Antibody Fv variants against a bacterial DnaA N-terminal domain-containing protein

Target sequence: MSESITLNLPYDLADSEWAKVTAVYESMGDWVPGQAVACWFGPLDSSNFVAASVEPSGLLLEGNVDPLLFRGWVTKLCAKLTLALGREVYDAEV

Starting Fv: VH: EVQLVQSGAEVKKPGSSVKVSCKASGGTFRDSAISWVRQAPGQGLEWMGVIVPKRDAANYAQKFQGRVTITADESTSTAYMELSSLRSEDTAVYYCARAYAYGSPFHLIYWGQGTLVTVSS VL: NFMLTQPHSVSESPGKTVTISCTRSSGSIGKRFVQWYQQRPGSAPTTVIYENNKRPSGVPDRFSGSIDSSSNSASLTISGLKTEDEADYYCQSYESLATVVVFGGGTKLTVL

Structure prediction before any mutation:
Amino acid sequence: MSESITLNLPYDLADSEWAKVTAVYESMGDWVPGQAVACWFGPLDSSNFVAASVEPSGLLLEGNVDPLLFRGWVTKLCAKLTLALGREVYDAEV
Amino acid sequence: EVQLVQSGAEVKKPGSSVKVSCKASGGTFRDSAISWVRQAPGQGLEWMGVIVPKRDAANYAQKFQGRVTITADESTSTAYMELSSLRSEDTAVYYCARAYAYGSPFHLIYWGQGTLVTVSS
Amino acid sequence: NFMLTQPHSVSESPGKTVTISCTRSSGSIGKRFVQWYQQRPGSAPTTVIYENNKRPSGVPDRFSGSIDSSSNSASLTISGLKTEDEADYYCQSYESLATVVVFGGGTKLTVL
Repeated sequence: MSESITLNLPYDLADSEWAKVTAVYESMGDWVPGQAVACWFGPLDSSNFVAASVEPSGLLLEGNVDPLLFRGWVTKLCAKLTLALGREVYDAEV
Repeated sequence: EVQLVQSGAEVKKPGSSVKVSCKASGGTFRDSAISWVRQAPGQGLEWMGVIVPKRDAANYAQKFQGRVTITADESTSTAYMELSSLRSEDTAVYYCARAYAYGSPFHLIYWGQGTLVTVSS
Repeated sequence: NFMLTQPHSVSESPGKTVTISCTRSSGSIGKRFVQWYQQRPGSAPTTVIYENNKRPSGVPDRFSGSIDSSSNSASLTISGLKTEDEADYYCQSYESLATVVVFGGGTKLTVL
């Protein structure tokens, strides 16, 4: 049930752009407040969760979540990030 | 200019607790990750945990889970690290370190001056 | 968990170039950022490289960082060595989604 995708979001965005990313994170359904790492569906050690981290290859989304739920959720995240940043956000490995 | 100023040295007995403060100035305290790192005499660096004040959330290294508590007070721009059930091997210099405001919380850009905690009978 | 292995010590003459290696035991080094810290005797660490190859403000450009995927290692290169560069140097990396932050064992740089 391990799911992973890397989005084409560069790690060197300006602070104003990162603020928009954070706003999108908090607007996504099932946002989990009170985590040091951005999380949805459940906290990091739970049976269902998705977490985001900024990595050299892009924005890594990893989790233990239903594959169909993950695919739909990521599609929505990409759309929201695209609109917020004014740049196309998608799977970096496509 | 970002600065991190830590509380003074402490001498503690085994079994007690210590709480070290780290006051930040400059930058956006609320958004920055604050890590705690310790260094025993003659030894290397050891990561203890991190807090992101905006999220009021801390994560801890497994070794310290259950003994360490990291908190932040946005009104004073101060982070705290409390280590309980002290042992002699907890004698170390304790550092706070601050990341840039966004992105990964694991780059430790700005460092405090260190706080020596000595645990002796 | 993983380890970061550094040489215990390196030495070189003023004006020369030194490279300090940092080898990751498991997982690809290129998939996670590497930081480098300098610690002069009796002082707090300072950051000389973050995010593989970036320098914080105030760090001279003679400090550079690089990644070698084939050896699964990172390197800190210091050119134009100065006596003030004599210090301990630590690499650091992490594993995403886990609270696993790892420092290398440190390298003592001696400038003759």

The site on this DnaA N-terminal domain-containing protein spanned loops, strands and a helix. In the starting design, CDR-H2 lay along the target's G34–A38 loop, and CDR-H3 met the helix carrying D15, W18 and A19. The light chain covered target Y11 and P56 and the strand residues A51, E55 and E62.

All structures were computed models, and the effects on binding were predicted from them rather than measured. Numbering is sequential along each chain. Each candidate was made from, and compared with, the best design at that point, called the parent.

1. Light-chain K54Q replaced a CDR-L2 lysine that rested against target Y11. Predicted binding was unchanged, and the parent stayed. Glutamine only grazed Y11, suggesting that neither the lysine's contact nor its charge contributed much.

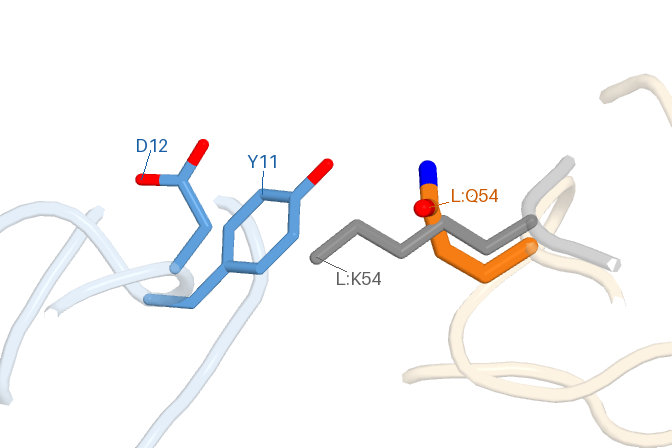
Light-chain K54Q beside target Y11 and D12, with the old side chain in gray, the new one in orange and target residues in blue. Each close-up shows one of several predicted models, with close polar atoms joined by dashes; the text follows the consensus of the predictions, so the two can differ.

2. Heavy-chain G103V added a side chain in CDR-H3, where glycine had scarcely reached target V54. Predicted affinity was higher, and this candidate became the parent. Valine lay against target W18 and V54, probably burying enough nonpolar surface to outweigh a lost contact between heavy-chain Y102 and target D15.

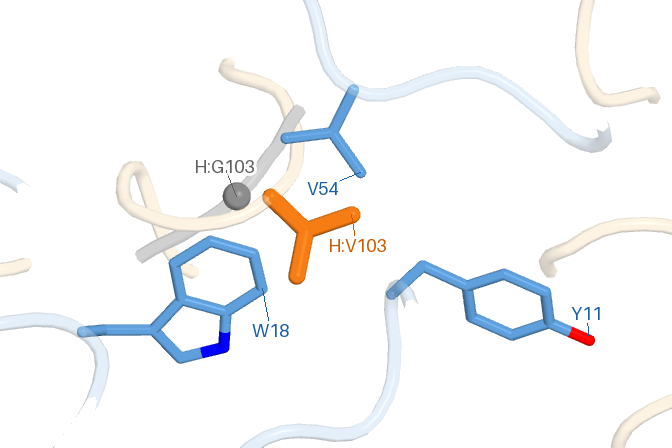
Heavy-chain G103V with target Y11, W18 and V54.

3. Heavy-chain Y102G removed the ring that sat against W18 and A19 on the target helix. The candidate was expected to be a weaker binder and was dropped. Glycine kept only a marginal contact with W18. Lost packing was the likely cause, perhaps compounded by a more flexible loop.

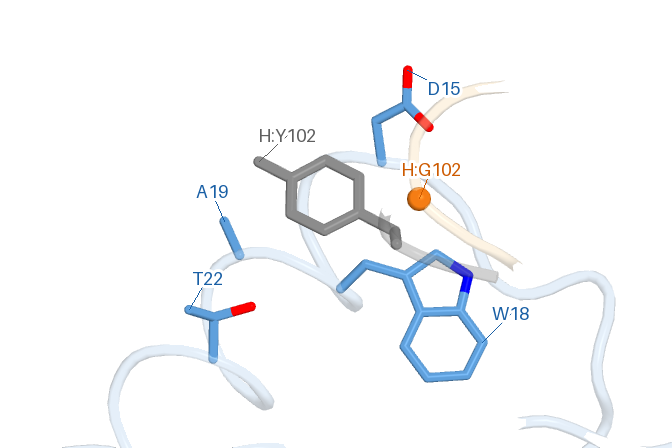
Heavy-chain Y102G with target D15, W18, A19 and T22.

4. Heavy-chain V103T swapped a methyl for a hydroxyl on the valine touching target W18 and V54. Predicted affinity stayed about level, so valine remained. Threonine contacted W18 but no longer V54, which suggested that a branched side chain against the tryptophan supplied much of the benefit.

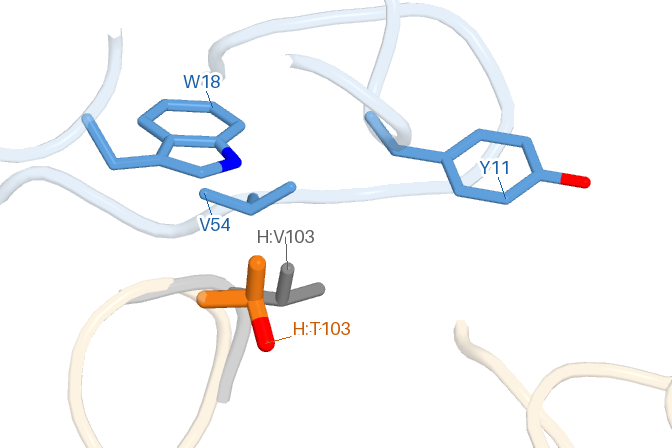
Heavy-chain V103T near target Y11, W18 and V54.

5. Light-chain F33L changed the CDR-L1 phenylalanine lying among target Y11, E55 and P56. Predicted binding was sharply reduced, and the mutation was discarded. Leucine reached Y11 and P56 but not E55, probably because its branched tip could not cover the same surface as a flat ring.

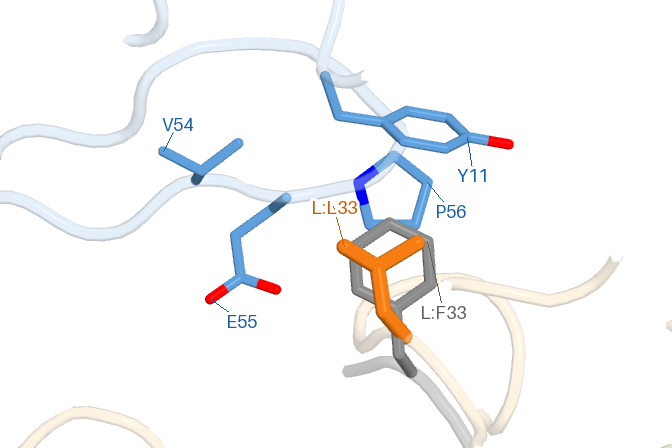
Light-chain F33L with target Y11, V54, E55 and P56.

6. Light-chain F33M put a flexible side chain in place of the same ring against target Y11, E55 and P56. Predicted affinity was lower, and phenylalanine stayed. Methionine touched V54, E55 and P56 but left Y11. Light-chain R32 and S96 also lost their contacts with target E55, and a new salt bridge from light-chain K31 to target E62 apparently did not compensate.

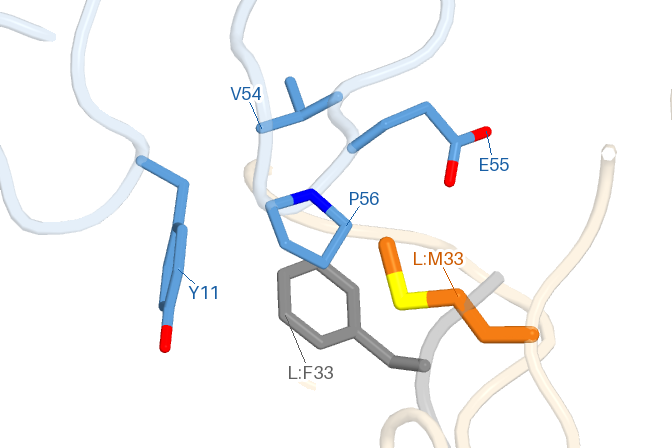
Light-chain F33M beside target Y11, V54, E55 and P56.

7. Heavy-chain V103I lengthened the side chain resting on target W18 and V54. This left predicted binding essentially unchanged, and the parent was kept. Isoleucine held both contacts, while heavy-chain Y102 reached target T22. There seemed to be room for the extra carbon but little to gain from it.

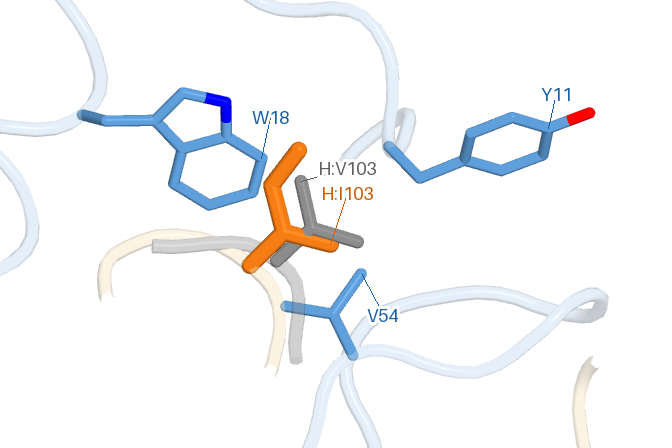
Heavy-chain V103I with target Y11, W18 and V54.

8. Light-chain K31Q removed the charge from a CDR-L1 residue at the fringe of target E55 and P56. The candidate was expected to bind about as well as the parent and was not adopted. Glutamine was equally peripheral, which probably explained the tolerance.

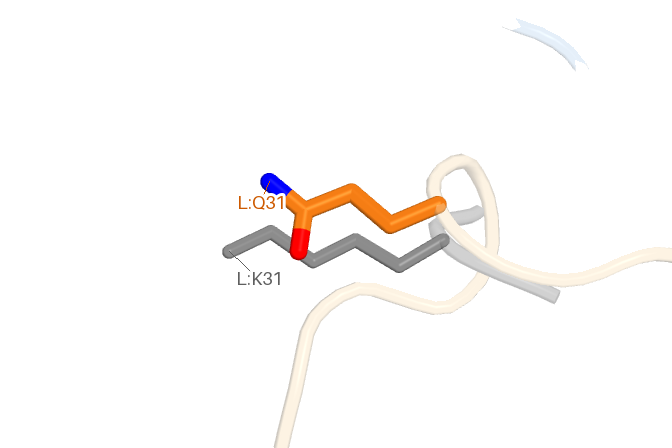
Light-chain K31Q, with no target residue close enough to be drawn.

9. Light-chain F33T placed a small polar residue where the ring had met target Y11, E55 and P56. Predicted affinity was far lower, so the parent stood. Threonine retained only P56, and the hydrogen bond from light-chain S96 to target E55 disappeared. The side chain was probably too short to span the patch.

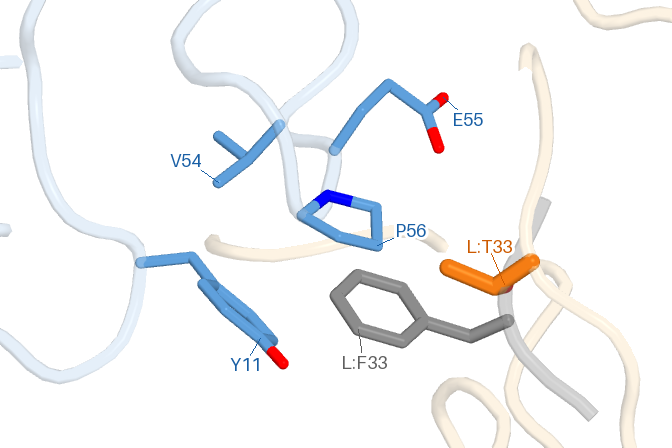
Light-chain F33T near target Y11, V54, E55 and P56.

10. Light-chain K54L exchanged the lysine against target Y11 for a nonpolar residue. Predicted binding held steady, and lysine was retained. Leucine also lay against Y11, so making this contact more hydrophobic appeared to add nothing.

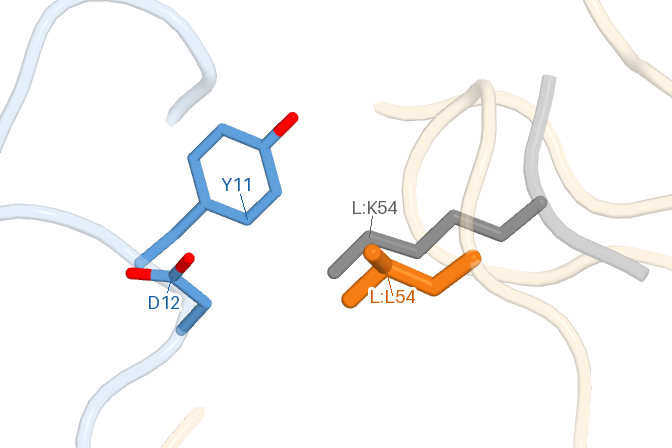
Light-chain K54L with target Y11 and D12.

11. Heavy-chain V52F enlarged a CDR-H2 residue in contact with target A36. With predicted binding reduced, the candidate was set aside. Phenylalanine still touched A36, but heavy-chain A57 lost target G34, and light-chain S96 lost its hydrogen bond to target E55. The added bulk may have shifted how the Fv sat.

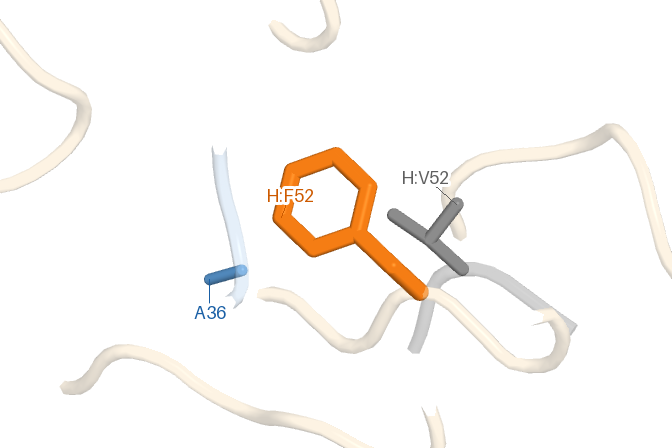
Heavy-chain V52F beside target A36.

12. Heavy-chain A58T altered a CDR-H2 residue that made no consistent contact with the target. The candidate was expected to be a stronger binder and became the parent. Threonine made no consistent contact either, but heavy-chain R55 gained a backbone-to-backbone hydrogen bond with target G34, and heavy-chain A57 settled against target A36. The effect was probably indirect, with the branched residue favoring a loop shape that matched the target.

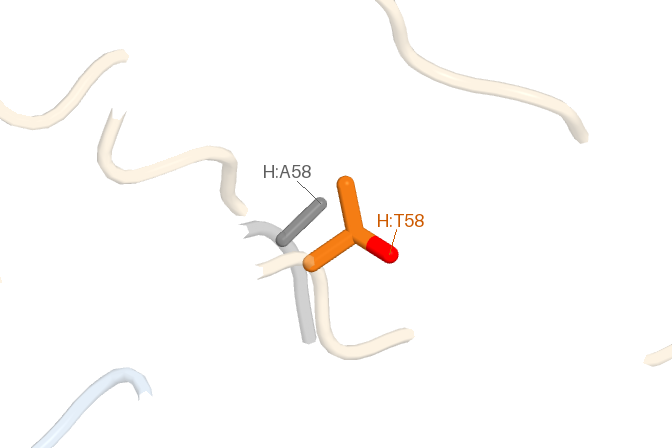
Heavy-chain A58T, with no target residue near enough to be shown.

13. Light-chain K54I replaced a lysine that, in this parent, only brushed target Y11 and D12. Predicted affinity was similar, and the mutation was not kept. Isoleucine contacted Y11 and light-chain R32 formed a salt bridge with target E62, while heavy-chain R55 lost its hydrogen bond to target G34. As with glutamine and leucine, the choice of side chain seemed to matter little.

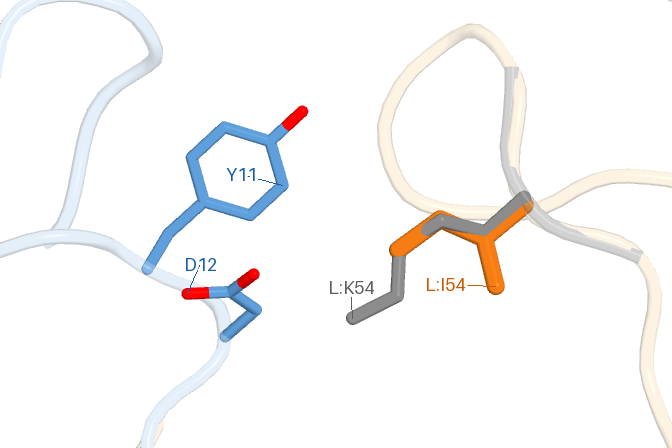
Light-chain K54I near target Y11 and D12.

14. Heavy-chain A57Q introduced a longer, polar side chain where alanine fitted against target G34, Q35 and A36. The result was expected to be a much weaker binder and was dropped. Glutamine touched G34 and Q35 but not A36. Heavy-chain R55 came to rest against target G34 but lost its hydrogen bonds to the G34 and A36 backbone, suggesting that glutamine had wedged the loops out of alignment.

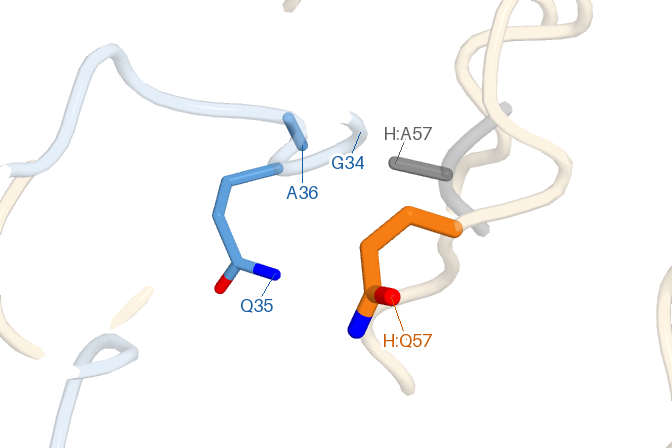
Heavy-chain A57Q with target G34, Q35 and A36.

15. Heavy-chain K54Y changed a CDR-H2 lysine that made only glancing contact with target T22 and E26. Predicted binding improved, making this the new parent. Tyrosine lay against T22, and heavy-chain R55 moved its packing from target Q35 to A38. Heavy-chain Y100 also gained contact with target W18 and a hydrogen bond to the D15 backbone. The ring may have helped both directly and by seating the heavy chain against the helix.

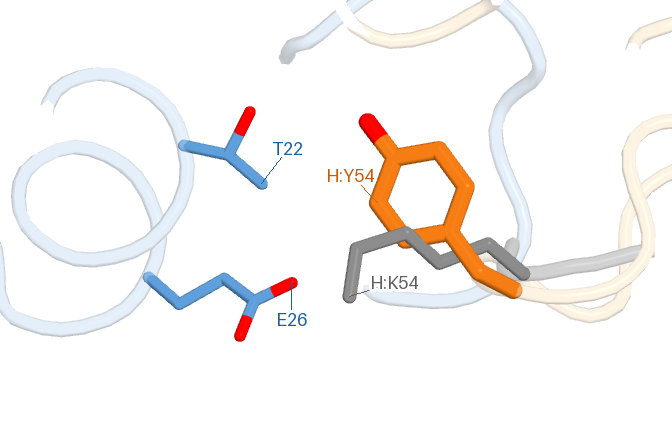
Heavy-chain K54Y beside target T22 and E26.

16. Light-chain T99V removed the hydroxyl from a CDR-L3 residue that skimmed target A36 and L44. There was no appreciable change in predicted affinity, and threonine stayed. Valine remained at the margin of target A36, V37 and L44. Heavy-chain Y100 lost target W18, and light-chain K31 and R32 lost polar contacts with target E62 and S53, respectively. The contacts did not explain why these losses cost so little.

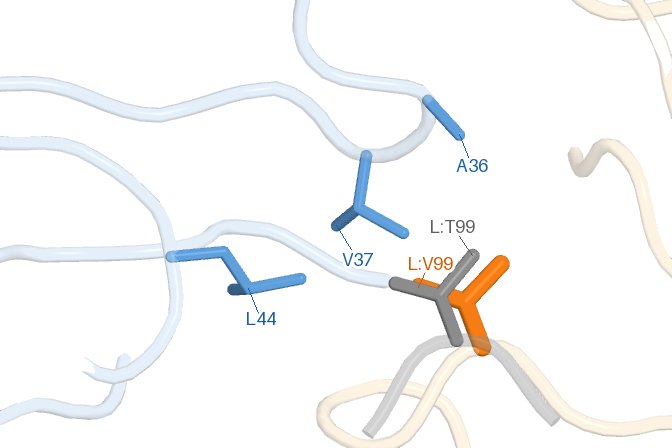
Light-chain T99V with target A36, V37 and L44.

17. Heavy-chain N59T changed a CDR-H2 asparagine that had only slight contact with target A36 in this parent. Predicted binding was unchanged, and the parent was retained. Threonine was just as marginal, so neither residue seemed to contribute much.

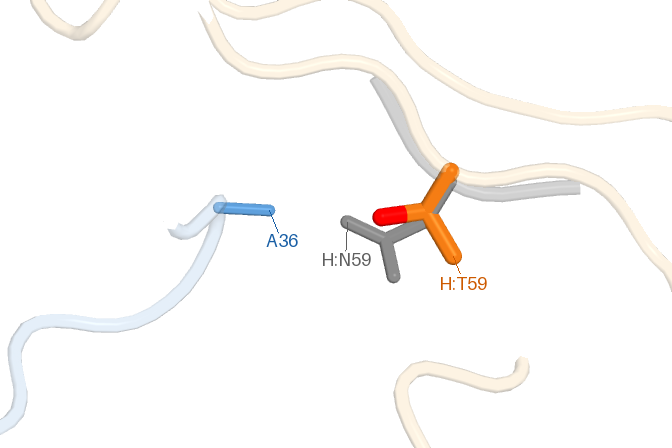
Heavy-chain N59T near target A36.

The best design was candidate 15, which carried heavy-chain K54Y, A58T and G103V with the starting light chain. Its interface was modelled with confidence, and it was expected to be a much stronger binder than the starting Fv.

Final Fv: VH: EVQLVQSGAEVKKPGSSVKVSCKASGGTFRDSAISWVRQAPGQGLEWMGVIVPYRDATNYAQKFQGRVTITADESTSTAYMELSSLRSEDTAVYYCARAYAYVSPFHLIYWGQGTLVTVSS VL: NFMLTQPHSVSESPGKTVTISCTRSSGSIGKRFVQWYQQRPGSAPTTVIYENNKRPSGVPDRFSGSIDSSSNSASLTISGLKTEDEADYYCQSYESLATVVVFGGGTKLTVL

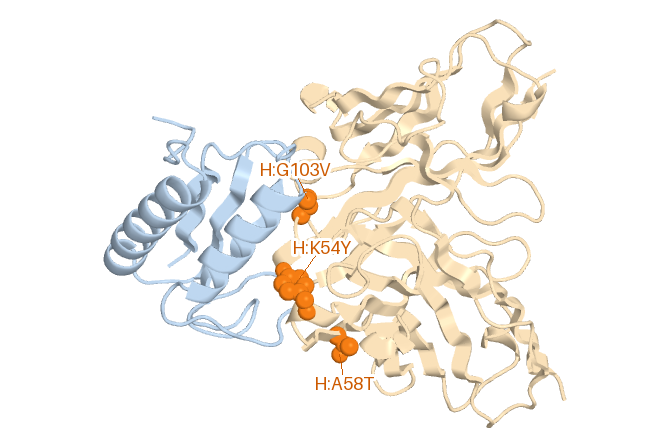
The whole final complex, with the target in pale blue, the binder in pale orange and the side chains from heavy-chain K54Y, A58T and G103V as orange spheres.

Overall, the predictions favored aromatic and compact side chains over the target helix: heavy-chain Y102 against W18, A19 and T22, heavy-chain Y54 against T22, and a branched residue at heavy-chain 103 against W18. Valine, isoleucine and threonine served about equally at 103, whereas glycine there or at 102 gave lower predicted affinity.

Along the target's G34–A38 loop, the models preferred a close fit with hydrogen bonds to the target backbone. That meant small residues at heavy-chain V52 and A57, with heavy-chain T58 probably supporting the loop shape. Over target Y11, V54, E55 and P56, they preferred light-chain F33 to every replacement tried. Light-chain R32, Y94 and S96 supplied polar partners for target E55, although these residues were never varied.

The substitutions tried at light-chain 31, 54 and 99 and heavy-chain 59 made little predicted difference. The changes the predictions argued against were adding bulk at heavy-chain 52 or 57, removing side chains from heavy-chain 102 or 103, and giving up the aromatic ring at light-chain 33.